# Computed interface of a nanobody on a DUF1579 domain-containing protein

A phenylalanine set among arginines, lysines and glutamates was the most distinctive feature of this binding site. It belonged to the target, a DUF1579 domain-containing protein from an Elusimicrobiota bacterium, and the binder was a nanobody (VHH). All structures and outcomes reported here came from model predictions; none was measured.

Target sequence: MIPISHTFLLRPGLWRAQGRVFDSEHQPRIAHGEIFVEHEALQWALRGSFEIGDLSPRLEATCAVAPFRGGTAARWSLSHPAWGALEGTFDFAGRRIFSGFRSADGSRSGVQTLTQKDGRAYLAEGELRRGRVVAWSWALALRWGGLRSVR

Starting nanobody sequence: QVQLAESGGGLVQAGGSLRLSCAASGRDFDVFMAGWFRQAPGKERDFVAGIFSFRGSKYYADSVKGRFTITRDNYKNTLYLQMDSLKPEDTAVYYCKGFIFDDAEDGFRDVWGQGTLVTVSS

Predicted structure:
Amino acid sequence: MIPISHTFLLRPGLWRAQGRVFDSEHQPRIAHGEIFVEHEALQWALRGSFEIGDLSPRLEATCAVAPFRGGTAARWSLSHPAWGALEGTFDFAGRRIFSGFRSADGSRSGVQTLTQKDGRAYLAEGELRRGRVVAWSWALALRWGGLRSVR
Amino acid sequence: QVQLAESGGGLVQAGGSLRLSCAASGRDFDVFMAGWFRQAPGKERDFVAGIFSFRGSKYYADSVKGRFTITRDNYKNTLYLQMDSLKPEDTAVYYCKGFIFDDAEDGFRDVWGQGTLVTVSS
Repeated sequence: MIPISHTFLLRPGLWRAQGRVFDSEHQPRIAHGEIFVEHEALQWALRGSFEIGDLSPRLEATCAVAPFRGGTAARWSLSHPAWGALEGTFDFAGRRIFSGFRSADGSRSGVQTLTQKDGRAYLAEGELRRGRVVAWSWALALRWGGLRSVR
Repeated sequence: QVQLAESGGGLVQAGGSLRLSCAASGRDFDVFMAGWFRQAPGKERDFVAGIFSFRGSKYYADSVKGRFTITRDNYKNTLYLQMDSLKPEDTAVYYCKGFIFDDAEDGFRDVWGQGTLVTVSS
């Protein structure tokens, strides 16, 4: 049973994100962007668009989420422009949404935790590894932006 | 509202050791990254070591790898830097830095300590 207080993923709409991303050299980059959550008939979609520091162009990706099958977890997949194809889960427990993920060949893996501050805000933190090396890490605040599309 | 205070600096002979501490005080904040920086006379402030709170991953500047060890006590909100095999080129003012989410500011920000002097004599 997913805790009733969760809102991210469970409600369609816009989330605005801001914070920092760190590369393997500890270079911080200011990050901001949007995540639009859609509940379609056969699957859910998270459409992300992020500006990260001096990187160009914007990083855009859509995460496909399998509908819940009863319980507290959902599978997802993503073809990321910088990180390639990834698959993982969203696991709901308490005030947190945990996600473990990996590439098909196992060369990349990662984890993310979203901690709910209230119904309109989460703090996200996570990392992506290539083998034993942390290639990227991040800390982002996600804030509810309403039901309309970004742009 | 969030403050960092370094301690443990001083004078030490080359080959010696020091342990720096950085205590965080304040309420209603979350720490996402903490680290140590140093500034030698006439030089820019350089990264020394960092630790990410999420999974505790540690990072070191090449010049200190194998000699310095960063650790964090989450219950005491204290960051440590164990410095072994010290060299004269390690002489600098050492600063503690926190990357935090401040509930009162409703945002991320950097917090710096005032610095502690480490002098390594030959």

Residues were numbered sequentially along each chain, not by an antibody scheme. The distinctive target residue was Phe22, on a strand with target Arg20. Nearby strands supplied target Leu123, Glu125, Glu127, Ala139 and Ala141, with target Lys117 and Arg143 adding positive charge.

In the starting model, binder Met33, Phe52 and Phe99 lay against target Phe22. Binder Phe32, Phe101 and Phe108 covered the leucine and alanine surface, while Phe54 and Arg55 reached the target's Val111 and Glu127. Binder Asp30 and Asp103 paired with target Lys117, Asp106 with Arg143, and Asp110 with Arg20. Single swaps were then tested in turn, each against the best design so far, called the incumbent.

## CDR1 at Leu123 and Phe22

The first variant carried F32I in CDR1. The binder with F32I was predicted to be a far stronger hit than the incumbent, here the starting design, and it became the new incumbent. Phe32 had touched target Leu123, Glu125 and Ala139, whereas Ile32 kept only Leu123. Binder Phe108 gained contact with Leu123 as Phe101 lost it. A smaller, nonpolar side chain probably suited this crowded hydrophobic patch better than an aromatic ring.

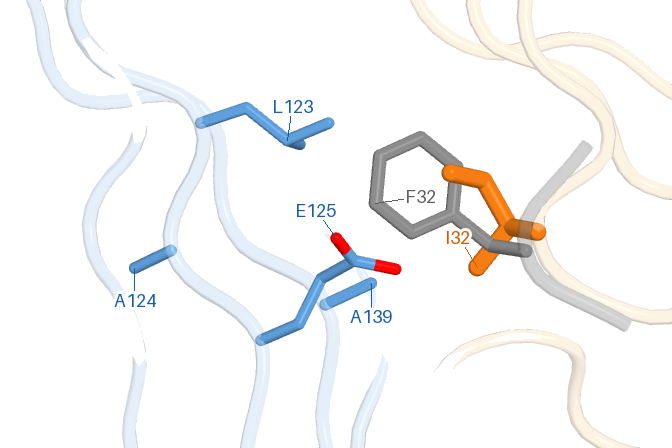
Close-up of F32I, with the old side chain in gray, the new one in orange and target residues Leu123, Ala124, Glu125 and Ala139 in blue. Dashes in these pictures mark polar contacts in a single prediction; the description keeps to bonds found in a majority of the models.

The next variant shortened the same side chain with I32V. The affinity conferred by I32V was predicted to trail that of the incumbent by a wide margin, so Ile32 stayed. Val32 touched target Ala139 instead of Leu123, although binder Phe101 regained Leu123. Valine is one carbon smaller than isoleucine, and the likely inference is that it filled the patch less well. Across the three residues tried, the intermediate size was favored.

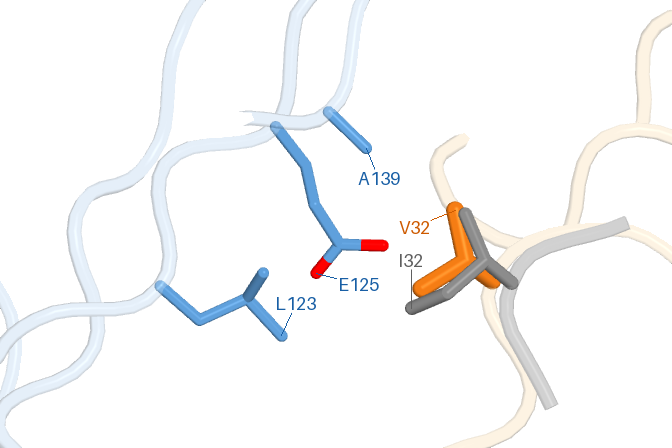
Close-up of I32V, with target residues Leu123, Glu125 and Ala139.

One position along, M33T replaced a long thioether side chain with a short hydroxyl-bearing one. The binder was changed by M33T, and the predicted consequence for binding was enhancement, so the swap was carried forward. Both Met33 and Thr33 lay against target Phe22 and His26, so the direct contacts did not explain the gain. Around them, binder Asp30 gained Leu123, Ile32 gained Ala139 and Phe52 gained Phe22. Possibly the smaller residue let its neighbors settle closer to the target.

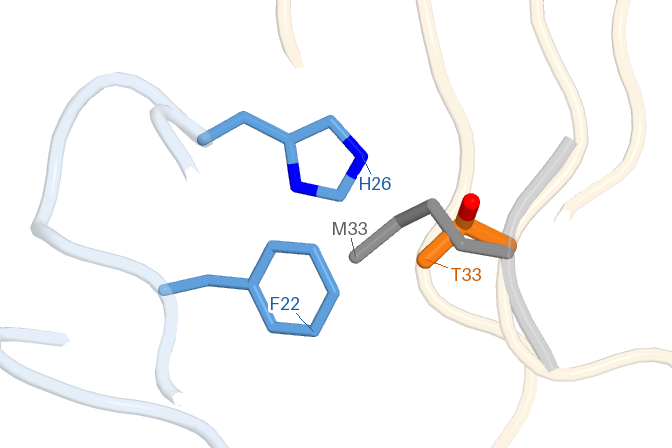
Close-up of M33T, with target residues Phe22 and His26.

## CDR2 and CDR3 around Glu127, Phe22 and Arg20

In CDR2, R55G removed an entire charged side chain. The binder with R55G was predicted to be a far weaker hit than the incumbent, and Arg55 was retained. Arg55 had formed a salt bridge with target Glu127 and lain along Val111; Gly55 kept only a slight contact with Glu127. The loss of a positive charge facing an acidic residue was the probable cause.

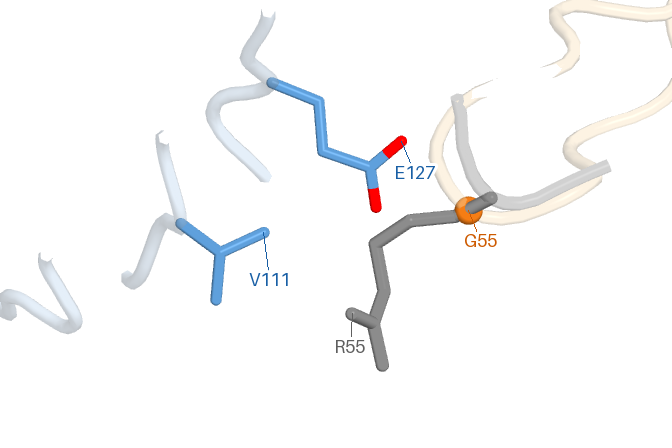
Close-up of R55G, with target residues Val111 and Glu127.

T33A then returned to CDR1. The affinity conferred by T33A was predicted to trail that of the incumbent by a wide margin, and Thr33 was kept. Ala33 held no lasting contact with the target, where Thr33 had touched Phe22 and His26. Binder Phe52 gained His26, but Phe101 lost Leu123. Alanine was probably too small to reach the surface that both methionine and threonine had covered.

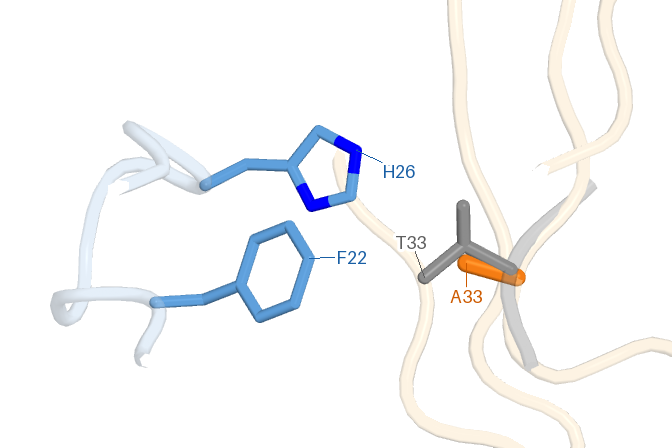
Close-up of T33A, with target residues Phe22 and His26.

F54H exchanged one ring for a more polar one in CDR2. The binder was changed by F54H, and the predicted consequence for binding was severe impairment; the incumbent stood. Phe54 had lain across target Val111, Gln112, Thr113, Glu125, Gly126 and Glu127. His54 kept Glu125 and hydrogen-bonded to Thr113, while new hydrogen bonds joined binder Thr33 to His26 and Tyr59 to Ser137. These polar gains evidently did not make up for the lost nonpolar coverage.

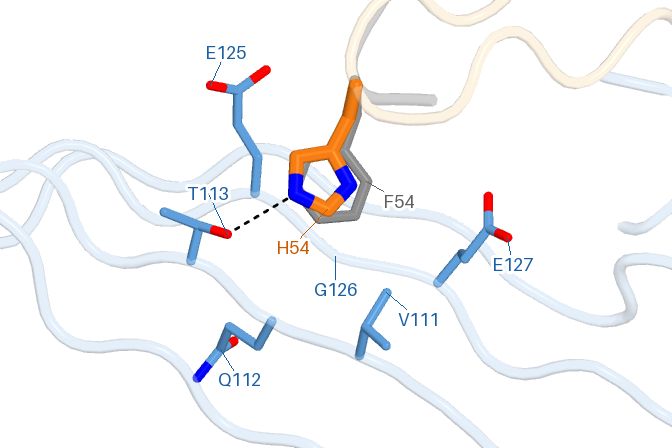
Close-up of F54H, with target residues Val111, Gln112, Thr113, Glu125, Gly126 and Glu127.

In CDR3, F99K put a positive charge in place of an aromatic ring. The binder with F99K was predicted to be a far weaker hit than the incumbent, which remained unchanged. Phe99 had rested against target Arg20 and Phe22. The model could not place the lysine variant reliably, so its contacts could not be read. Lysine would bring like charge towards Arg20 and give up the aromatic surface facing Phe22, a plausible reason for the result.

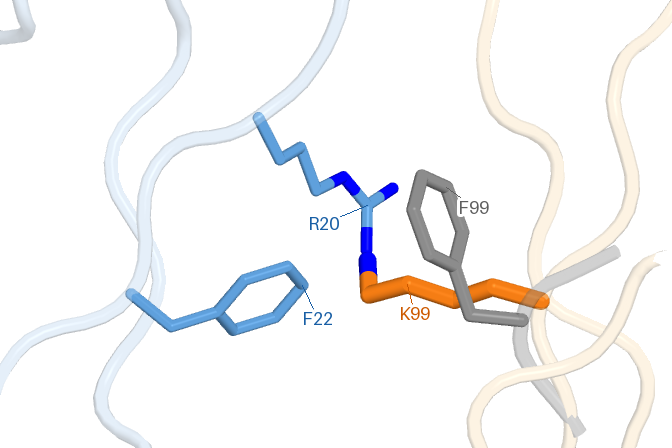
Close-up of F99K, with the variant laid onto the earlier design's pose and target residues Arg20 and Phe22 drawn.

## Acidic positions at Lys117 and Arg20, and the Phe54 contact

D30E lengthened an acidic CDR1 side chain without changing its charge. The affinity conferred by D30E was predicted to equal that of the incumbent, approximately, and Asp30 was kept. Both residues formed the salt bridge with target Lys117. Glu30 lost the contact with Leu123 and came near Glu125, which carries the same charge. The retained salt bridge may have offset those small costs.

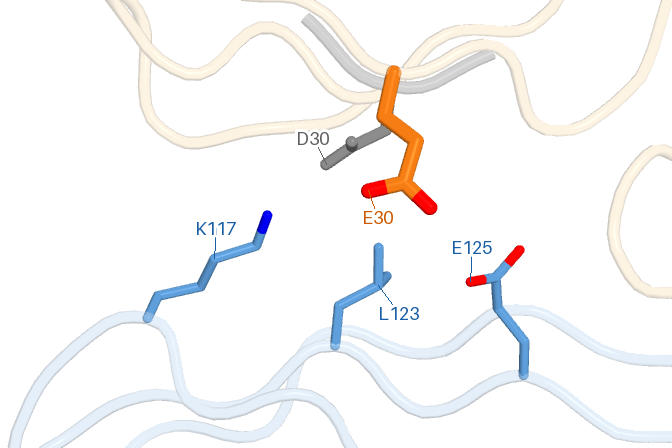
Close-up of D30E, with target residues Lys117, Leu123 and Glu125.

Near the end of CDR3, D110Y replaced an acid with a large aromatic residue. The binder was changed by D110Y, and the predicted consequence for binding was impairment, so Asp110 remained. The salt bridge from Asp110 to target Arg20 disappeared, leaving Tyr110 with marginal contacts to Arg20 and Pro28. Binder Lys97 also moved out of range of Arg20, which removed a like-charge approach. Loss of the charge pairing probably outweighed that relief.

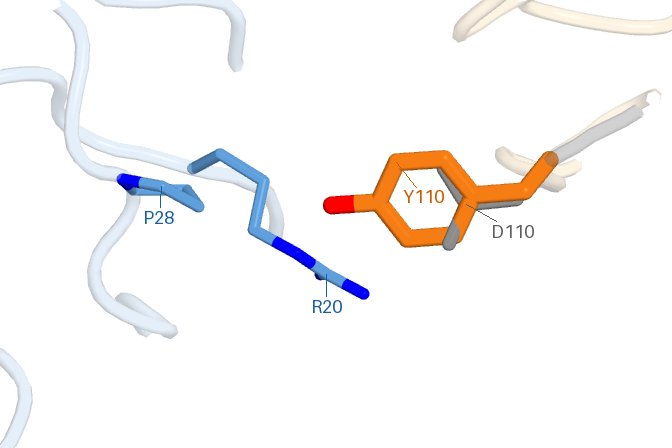
Close-up of D110Y, with target residues Arg20 and Pro28.

F54Y added a single hydroxyl to the CDR2 ring. The binder with F54Y was predicted to be a far weaker hit than the incumbent, and Phe54 was kept. Tyr54 preserved most of the packing, losing only target Glu127, and its side chain hydrogen-bonded to both the backbone and the side chain of Thr113. Binder Phe101 lost Leu123. These contacts did not account for so large a drop; a cost of burying the extra polar group is one possibility.

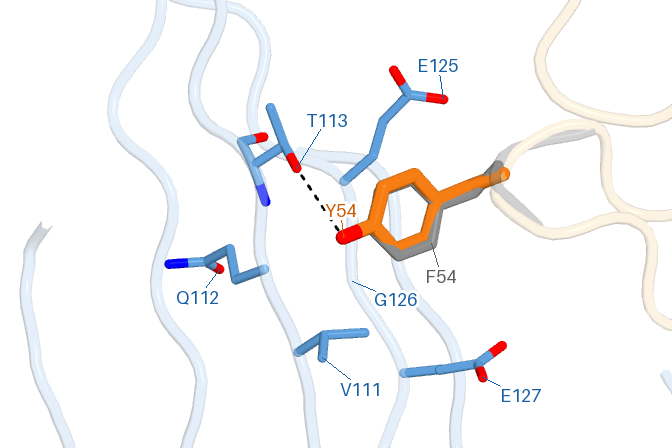
Close-up of F54Y, with target residues Val111, Gln112, Thr113, Glu125, Gly126 and Glu127.

D110I tested a nonpolar, uncharged residue at the CDR3 acid. The affinity conferred by D110I was predicted to trail that of the incumbent by a wide margin, and Asp110 stayed in place. Ile110 made no lasting contact with the target, so the salt bridge to Arg20 was lost without replacement. As with tyrosine, the missing negative charge was the likeliest reason.

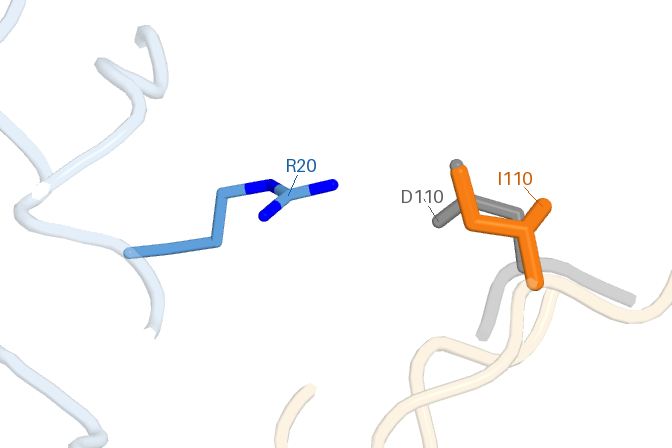
Close-up of D110I, with target residue Arg20.

## Phe108, Phe99 and the CDR2 rim

F108T cut a large CDR3 aromatic down to a small polar residue. The binder was changed by F108T, and the predicted consequence for binding was severe impairment; Phe108 was retained. That ring had covered target Gly19, Leu123, Ala139, Leu140 and Ala141. With threonine the model gave no reliable placement, so no replacement contacts could be assigned. Threonine probably offered too little nonpolar surface for this patch.

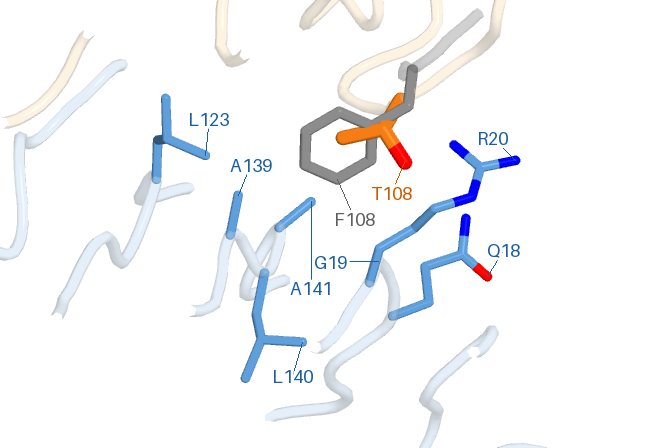
Close-up of F108T, with target residues Gln18, Gly19, Arg20, Leu123, Ala139, Leu140 and Ala141.

F99H revisited the residue facing target Phe22, this time with a smaller, more polar ring. The binder with F99H was predicted to be a far weaker hit than the incumbent, and Phe99 was kept. His99 stayed against Arg20 and hydrogen-bonded to it, but lost Phe22. The hydrophobic contact with Phe22 therefore seemed to matter more than a polar link to Arg20.

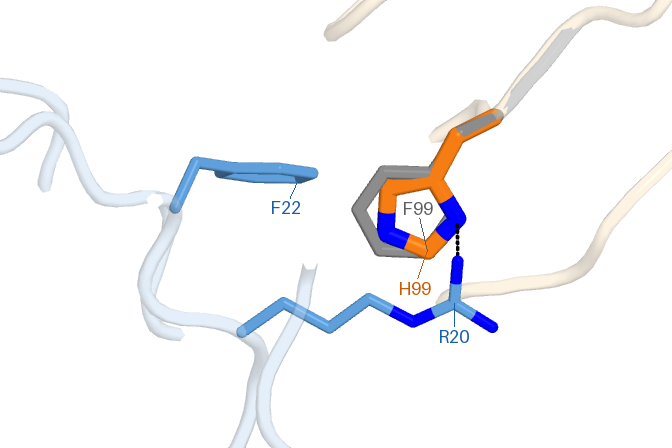
Close-up of F99H, with target residues Arg20 and Phe22.

F54A stripped the CDR2 ring back to a methyl group. The affinity conferred by F54A was predicted to trail that of the incumbent by a wide margin, so the phenylalanine remained. The model did not settle on a dependable placement for this variant. Alanine could not supply the broad coverage that Phe54 had given from target Val111 to Glu127, which probably explains the loss.

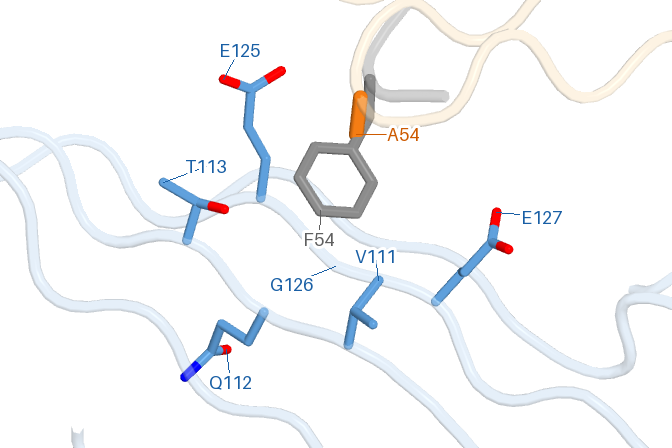
Close-up of F54A, with target residues Val111, Gln112, Thr113, Glu125, Gly126 and Glu127.

At the CDR2 rim, S57T added a methyl group while keeping the hydroxyl. The binder was changed by S57T, and the predicted consequence for binding was no clear net effect; Ser57 was kept. Ser57 had only grazed target Glu127, Arg129 and Val134. Thr57 hydrogen-bonded to Glu127, and binder Tyr59 gained Glu25. These additions were probably too peripheral to shift the prediction.

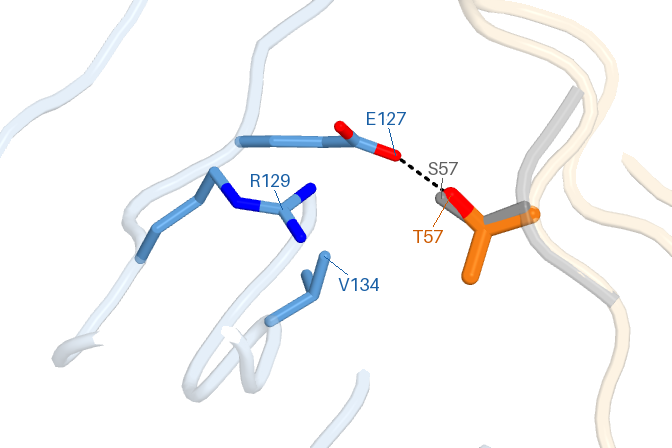
Close-up of S57T, with target residues Glu127, Arg129 and Val134.

## CDR3 at Arg143 and the Leu140 patch

D106M replaced an acid in CDR3 with a long nonpolar side chain. The binder with D106M was predicted to be a stronger hit than the incumbent, and the swap was carried forward. Asp106 had formed a salt bridge with target Arg143. Met106 gave that up, but its backbone still hydrogen-bonded to Arg143 and its side chain lay against Lys117. The new packing may have been worth more than the lost charge pairing.

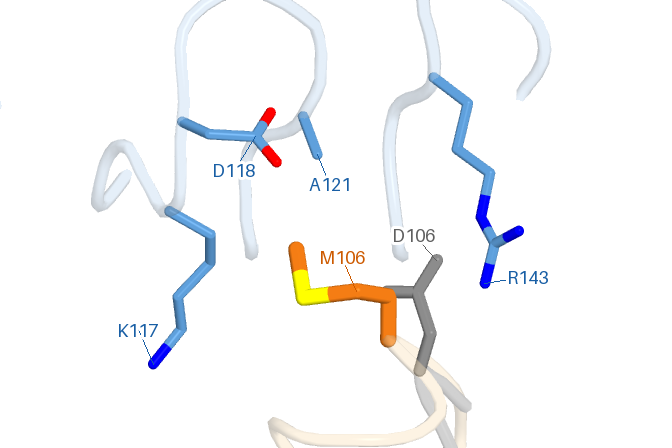
Close-up of D106M, with target residues Lys117, Asp118, Ala121 and Arg143.

F108Q placed a longer polar side chain where threonine had been tried. The affinity conferred by F108Q was predicted to trail that of the incumbent by a wide margin, and Phe108 was retained. Again the model offered no trustworthy placement, so the variant's contacts remained unknown. Glutamine is larger than threonine but still polar, which suggested that length alone could not replace a nonpolar ring here.

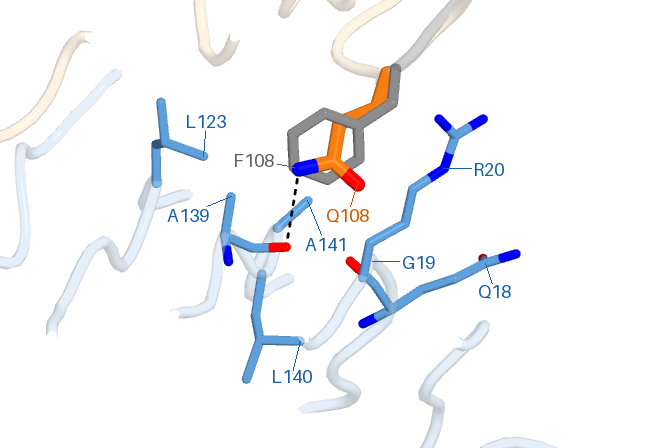
Close-up of F108Q, with target residues Gln18, Gly19, Arg20, Leu123, Ala139, Leu140 and Ala141.

The overall best design carried F32I, M33T and D106M, and was predicted to bind far better than the starting nanobody.

Final nanobody sequence: QVQLAESGGGLVQAGGSLRLSCAASGRDFDVITAGWFRQAPGKERDFVAGIFSFRGSKYYADSVKGRFTITRDNYKNTLYLQMDSLKPEDTAVYYCKGFIFDDAEMGFRDVWGQGTLVTVSS

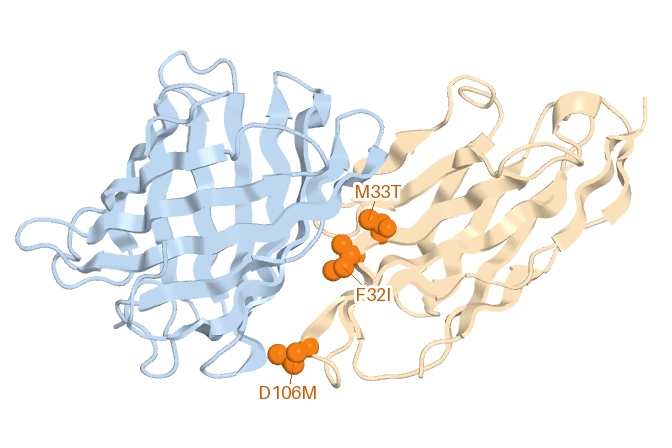
The whole final complex, with the target in pale blue, the binder in pale orange and the side chains that differ from the start as orange spheres.

## What this target wants from a binder

The predictions favored a nonpolar core ringed by selected charges. Binder Phe54, Phe99 and Phe108 carried much of that core. At 54, histidine, tyrosine and alanine all fell far behind, so an unmodified phenyl ring was the best choice tested. At 99, a ring able to meet target Phe22 was favored over lysine or histidine. At 108, a large nonpolar residue looked necessary against the leucine and alanine patch, although only polar replacements were tried.

CDR1 called for fitted size. Isoleucine at 32 surpassed both phenylalanine and valine, and threonine at 33 surpassed both methionine and alanine. The reason for threonine's advantage over methionine remained uncertain, since their direct contacts matched.

Charge mattered by position. Arg55 opposite target Glu127 and Asp110 opposite target Arg20 were worth keeping, as every replacement tested there was predicted to weaken binding. At 30, either acid served about equally against Lys117. At 106, however, methionine was favored over aspartate, so not every available salt bridge deserved preservation. Position 57 tolerated serine or threonine.

For a new binder to this site, the predictions favor broad aromatic contact around Phe22 and the Val111 to Glu127 surface, medium-sized CDR1 residues, and opposite charges at Glu127, Arg20 and Lys117. They advise against polar substitutions in the aromatic core, and against trimming Arg55 or neutralizing Asp110.